# Substitutions in a minibinder against Rhodococcus acyl carrier protein

The target is acyl carrier protein from Rhodococcus: MQTLNAQDVVRVRTVLEKFGKLPVPVESIDEAADLYDSGLTSHASVNVMIALEDEFDVEFPDTMLQKSTFGSINAIAAAIAQLTD

The starting minibinder is: SNNAAAIEGETPEERRRRRAVRRMRATATFLYEDYQEAGGSVEAYIDHVVSVWKYEKRRGEDVPSEEKMYSLVREAL

Predicted starting complex, target first:
């Protein structure tokens, strides 16, 4: 299992704050918490995906284009870690 | 890494268009997961996806015509 460093996790949290339209501050959301239970909608998760691609200069492959890829901060971090050097 | 998402020779306009289509496909896919959970009709799913894309078009996103929207959502099925 690959993970991002703390600085890159902050970048993920910033994207979620800007694009996730979450009803609570992202800083209050545990890295393991289910983001959809925290209020992330399916449409907002697509916007988050696009913003993450811009932030990290990656493109998620078709195998990752599913809601569960963006289901938690940890899941997002793991997905991005697989796509970066 | 550098601009790994770029396609060689792609203009900025071509990239924006490709990414707009990709966003539309992802929207159709993620909403399909919602439709499967809810047990709704295929027509209700199609209308929901198209309504999201029409909303994005009204906000100034570069999205295609309504005819193309229906074509794209049917490809996602």
């Amino acid at each position: 299992m690959q993970t991002l460093n703390a600085q890159d996790v902050v970048r993920v949290r910033t994207v979620l704050e800007k694009f996730g339209k979450l009803p609570v501050p992202v800083e209050s959301i545990d890295e393991a918490a289910d983001l959809y239970d925290s209020g992330l909608t399916s449409h907002a998760s697509v916007n988050v995906m696009i913003a993450l691609e811009d932030e990290f200069d990656v493109e998620f492959p078709d195998t990752m284009l599913q809601k569960s890829t963006f289901g938690s901060i940890n899941a997002i971090a793991a997905a991005i870690a697989q796509l970066t050097d | 890494s550098n601009n790994a998402a770029a396609i060689e020779g792609e203009t900025p306009e071509e990239r924006r268009r490709r990414r707009a289509v990709r966003r539309m496909r992802a929207t159709a896919t993620f909403l399909y997961e919602d439709y499967q959970e809810a047990g709704g009709s295929v027509e209700a799913y199609i209308d929901h996806v198209v309504s999201v894309w029409k909303y994005e078009k009204r906000r100034g996103e570069d999205v295609p015509s309504e005819e193309k929207m229906y074509s794209l959502v049917r490809e996602a099925l």

All structures and binding outcomes here are computed predictions, and none has been measured in an experiment.

## Trial 1: A26→E

Problem: A26, in the binder's first helix, rests against target V46 and M49. Is A26→E a substitution I'd regret ordering?

Solution: Probably; predicted binding gets far worse, and the binder cannot be placed on the target with confidence. A larger, charged side chain likely fits poorly against these hydrophobic residues. The starting design is kept.

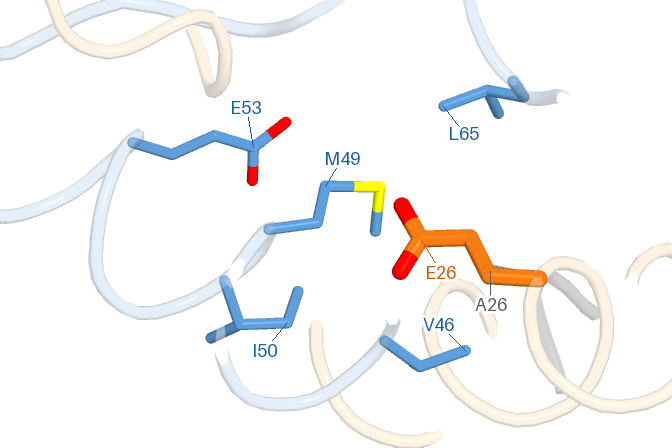
A26→E laid onto the earlier pose near target V46, M49 and I50, with the old side chain gray, the new one orange and target residues blue. The close-ups each come from a single predicted structure, whose polar contacts are dashed; the text goes by what most predictions agree on, which may be fewer bonds.

## Trial 2: R19→V

Problem: Binder R19, in the first helix, forms a salt bridge with target D54 and a hydrogen bond to the backbone of target I50. Would R19→V change how well the design binds?

Solution: Yes, it is predicted to bind more strongly. V19 lies against target I50, and binder E33 gains contact with target Q66. A compact hydrophobic partner for I50 may be worth more than the polar bonds it replaces. This becomes the best design so far.

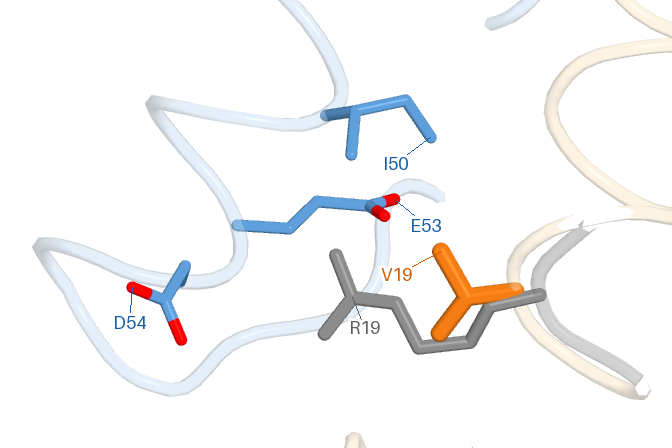
R19→V beside target I50, E53 and D54.

## Trial 3: A5→H

Problem: In the best design so far, binder A5 sits in a loop and touches target V58. If you tried A5→H, what would you anticipate?

Solution: Essentially no change in predicted binding. H5 touches target D57 and V58 and hydrogen-bonds to the V58 backbone, but added contacts from this loop apparently count for little. A5 stays.

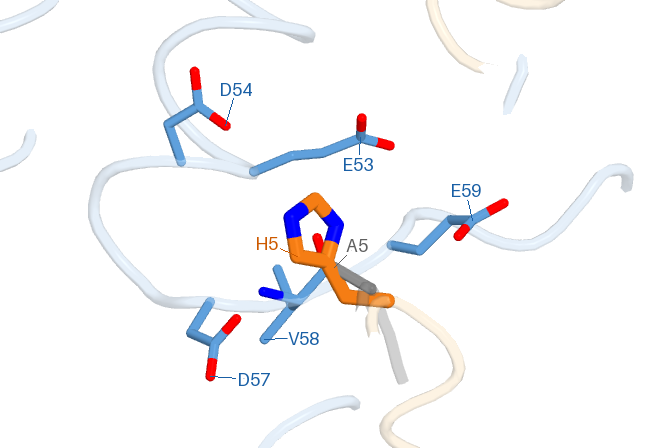
A5→H beside target D57, V58 and E59.

## Trial 4: F30→N/E33→Q

Problem: On the binder's first helix, F30 nestles among target S45, V46, L65, Q66, K67 and F70. Binder E33 touches target Q66 and K67 and hydrogen-bonds to the K67 backbone. Briefly, what does F30→N/E33→Q do to binding?

Solution: It severely impairs predicted binding, and no reliable complex emerges. Losing the aromatic ring from a partly hydrophobic pocket is a plausible cause, though the two substitutions are not tested separately. Neither is kept.

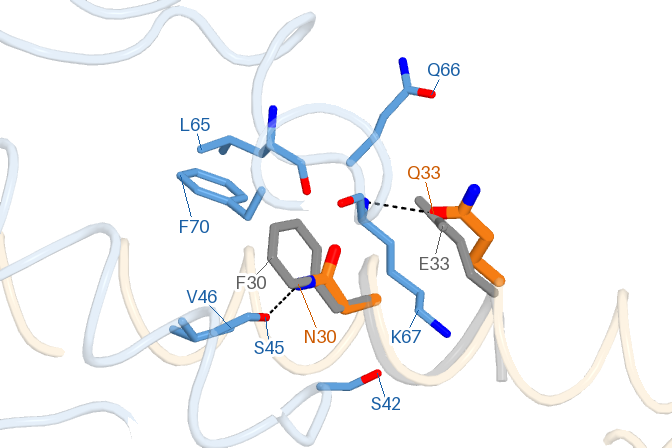
F30→N/E33→Q among target S45, V46, L65, Q66, K67 and F70.

## Trial 5: R22→W/R23→K

Problem: Binder R22, in the first helix, forms salt bridges with target E53 and E59 and a hydrogen bond to the target's F60 backbone. Its neighbour R23 hydrogen-bonds to target N47 and leans on target I50. Would I regret ordering R22→W/R23→K?

Solution: Probably; computed binding is much weaker, and the binder's position becomes uncertain. Tryptophan cannot form salt bridges, and lysine keeps arginine's charge without its broad, flat tip. Either could matter, and both arginines stay.

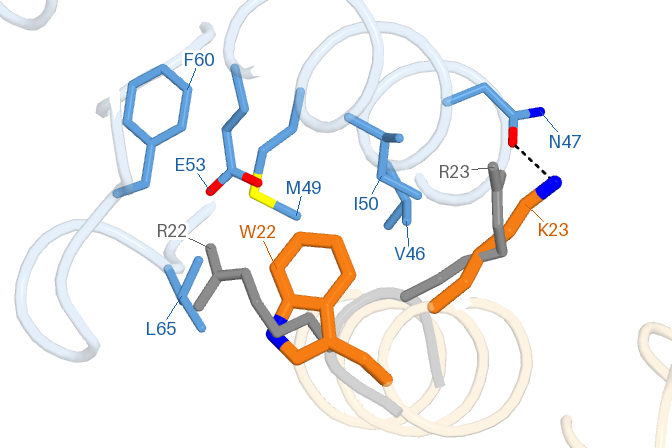
R22→W/R23→K near target N47, I50, E53 and F60.

## Trial 6: E33→R/D34→H

Problem: Binder E33 lies against target Q66 and K67, while binder D34 hydrogen-bonds to target S42 and forms a salt bridge with K67. Would E33→R/D34→H bind any differently from the best design so far?

Solution: Yes, far more weakly in the prediction, and the binder shifts. R33 pairs with target D62 and hydrogen-bonds to the target backbone at D62 and L65, while H34 touches target Y36, S42 and K67. Binder R23 trades its bond to target N47 for salt bridges with E53 and D54, but binder R18 and R25 lose theirs with target E59 and D62, respectively. Removing both acids beside K67 may unseat the helix, and the new contacts do not seem to compensate. The pair is dropped.

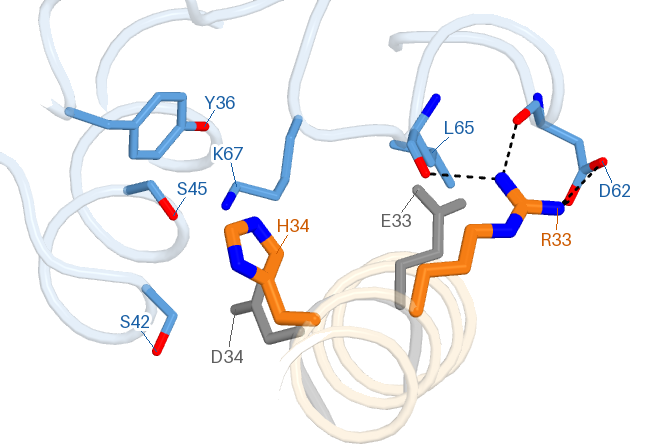
E33→R/D34→H near target Y36, S42, D62, L65 and K67, with the old binder laid onto the new pose.

## Trial 7: D34→N/V52→A

Problem: Binder D34 engages target S42 and K67, and V52, in the binder's second helix, touches target H43. What would you expect from D34→N/V52→A?

Solution: A steep decline in predicted binding, with no dependable bound arrangement. Asparagine keeps roughly the shape of aspartate but lacks its charge, and alanine offers H43 less surface. Both losses may contribute, and neither substitution is carried forward.

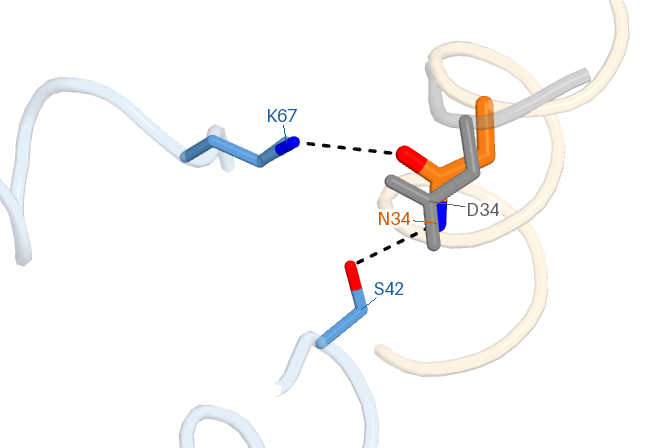
D34→N beside target S42 and K67.

## Trial 8: R23→Y

Problem: Binder R23 contacts target N47 and I50. In short, how does R23→Y affect binding?

Solution: It greatly impairs modelled binding. Y23 hydrogen-bonds to target H43 and lies against target V46 and I50, contacts that do not explain the drop. Losing a positive charge near the target's acidic residues may play a part. R23 stays.

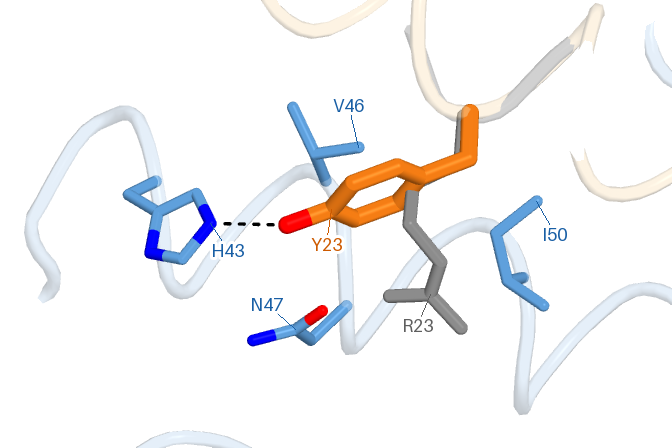
R23→Y among target H43, V46, N47 and I50.

## Trial 9: R22→N/A26→I

Problem: Binder R22 reaches target E53, E59 and F60, and binder A26 sits against target V46 and M49. Is R22→N/A26→I an order I'd regret?

Solution: Probably; predicted binding is far worse, and no convincing placement is found. Asparagine is short and neutral where arginine made salt bridges, and isoleucine may crowd a space suited to alanine. Their effects cannot be separated, and both are set aside.

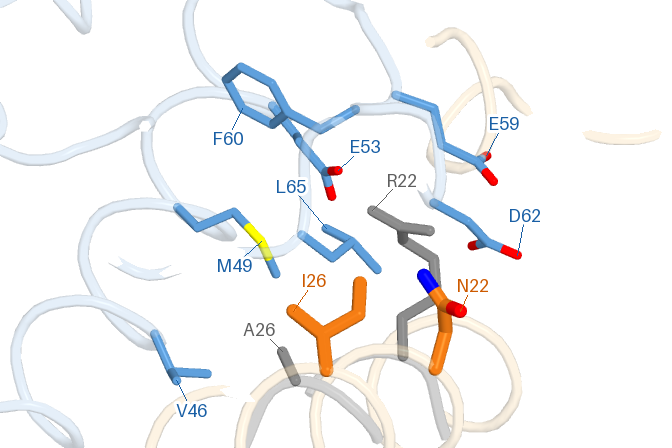
R22→N/A26→I laid onto the earlier pose near target V46, M49, E53, E59 and F60.

## Trial 10: T27→A/D34→M

Problem: Binder T27, in the first helix, only grazes target H43 and V46, while binder D34 bonds with target S42 and K67. Would T27→A/D34→M make a difference to binding?

Solution: Yes, binding is predicted to be much weaker, with the complex left unresolved. Methionine cannot reproduce aspartate's polar bonds, which may be the reason, although T27→A could also contribute. Neither is kept.

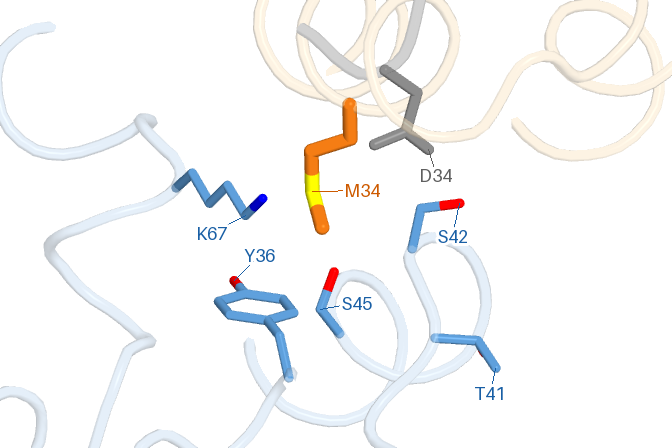
D34→M near target Y36, S42, S45 and K67.

## Trial 11: T29→W

Problem: Binder T29, in the first helix, just brushes target L65. What outcome would you anticipate for T29→W?

Solution: A large decline in computed binding. For all its bulk, W29 also makes only glancing contact with L65, so the contacts leave the result unexplained. T29 stays.

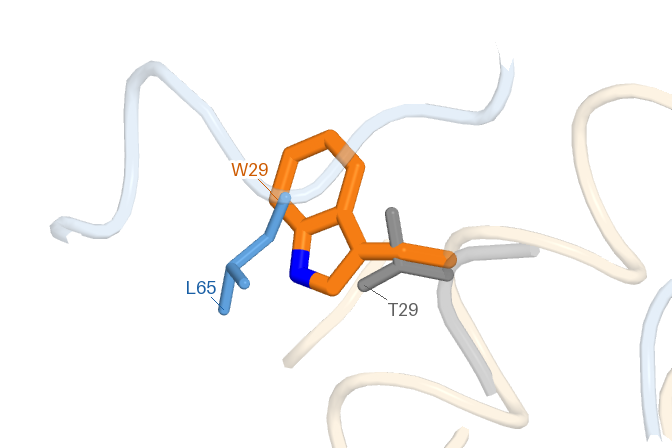
T29→W beside target L65.

## Trial 12: E37→W

Problem: Binder E37, late in the first helix, lightly touches target K67. Briefly: E37→W and binding?

Solution: Predicted binding suffers badly. W37 finds no lasting partner on the target, and binder E33 loses contact with target Q66, although binder R22 gains contact with target L65. The glutamate may help by adding negative charge near K67, even without a close bond. E37 stays.

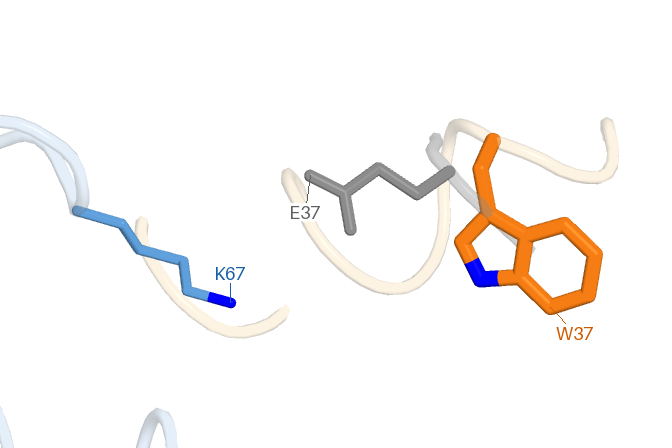
E37→W near target K67.

## Trial 13: R23→E

Problem: Binder R23 hydrogen-bonds to target N47 and rests on target I50. Would ordering R23→E be cause for regret?

Solution: Probably; modelled binding falls sharply, and the binder has no well-defined position. An acid may be repelled by nearby target E53 and D54, consistent with the idea that positive charge helps here. R23 is retained.

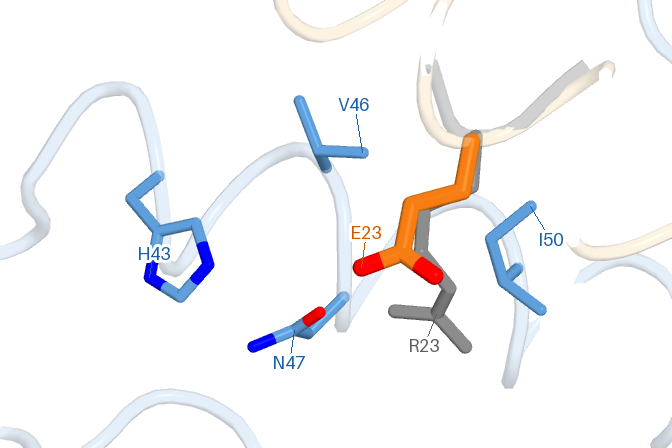
R23→E among target H43, V46, N47 and I50.

## Trial 14: D34→Y

Problem: Binder D34 links target S42 and K67. Would D34→Y bind differently from the best design so far?

Solution: Yes, it is expected to bind far more weakly, and no trustworthy complex results. Tyrosine is bulky and uncharged. Every variant lacking D34 fares poorly, which suggests that this site prefers a small acid. D34 stays.

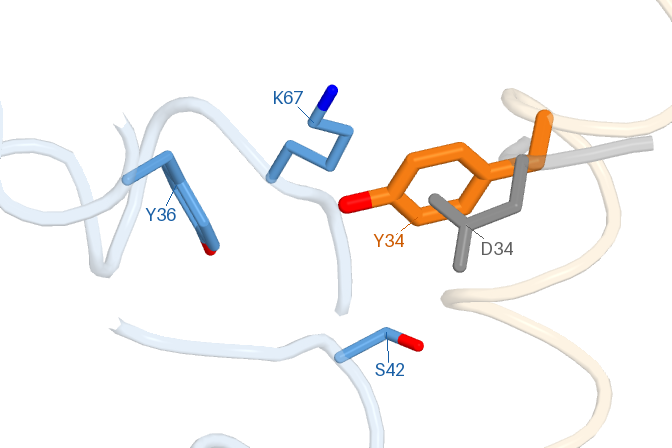
D34→Y beside target Y36, S42 and K67.

## Trial 15: E56→Y

Problem: Binder E56, in the second helix, hydrogen-bonds to target H43. If you tried E56→Y, what would you expect?

Solution: An improvement in predicted binding. Y56 hydrogen-bonds to target N47 instead, while binder R23 gives up its own bond to N47 and binder R25 loses its salt bridge with target D62. Tyrosine's longer reach may help, as may removing a negative charge facing an acidic target. E56→Y joins R19→V in the best design so far.

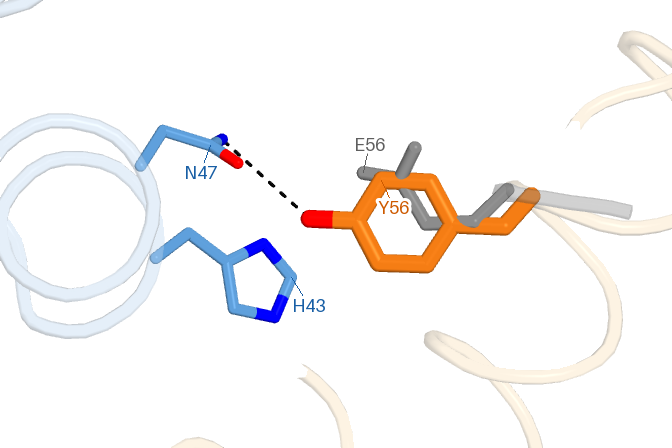
E56→Y beside target H43 and N47.

## Trial 16: R25→M/V52→T

Problem: Binder R25, in the first helix, now has no consistent target contact, and binder V52 touches target H43. In brief, what does R25→M/V52→T do to binding?

Solution: It improves predicted binding. M25 settles against target L65, and T52 keeps the contact with H43. Binder L31 now also touches H43, and binder H48 hydrogen-bonds to it. The gain could come from covering L65, from a closer fit around H43, or from both. The pair is carried forward.

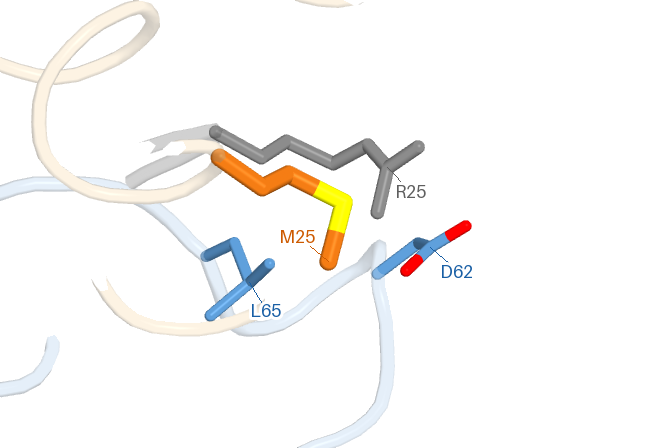
R25→M beside target D62 and L65.

## R19→V/R25→M/V52→T/E56→Y

The best design overall carries these four substitutions and is predicted to bind far better than the start.

Its sequence is: SNNAAAIEGETPEERRRRVAVRRMMATATFLYEDYQEAGGSVEAYIDHVVSTWKYYKRRGEDVPSEEKMYSLVREAL

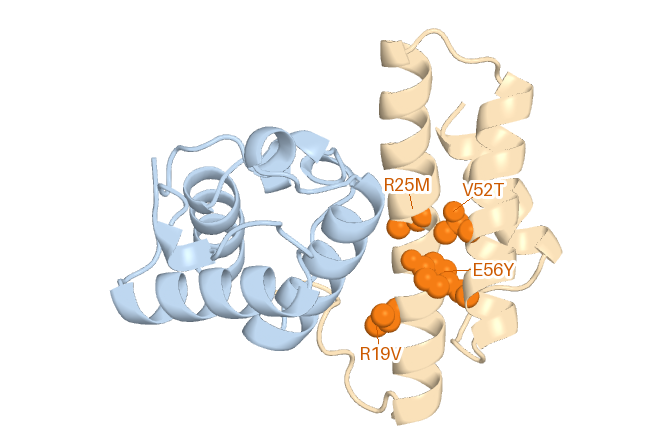
The whole final complex, with the target pale blue, the binder pale orange and side chains that differ from the start as orange spheres.

## What this target wants from a binder

The predictions favor a first helix with a hydrophobic centre flanked by matching charges. At the centre, the binder's small A26 fits against target V46 and M49, and its aromatic F30 sits among target V46, L65 and F70. On one side, binder R18 and R22 meet the acidic patch of target E53 and E59, with arginine also preferred at binder position 23. On the other, the acids E33, D34 and E37 of the binder face target K67, and D34 also bonds to target S42.

Around this core, the predictions favor binder V19 against target I50 and binder Y56 reaching target N47. They also favor binder M25 and T52, tested only together, beside target L65 and H43.

They disfavor glutamate at binder position 26, tyrosine or glutamate at 23, tyrosine at 34, and tryptophan at 29 or 37, even though the original residues at those last two positions hardly reach the target. Replacing binder R22, F30 or E33 also looks risky, though that evidence comes only from paired substitutions.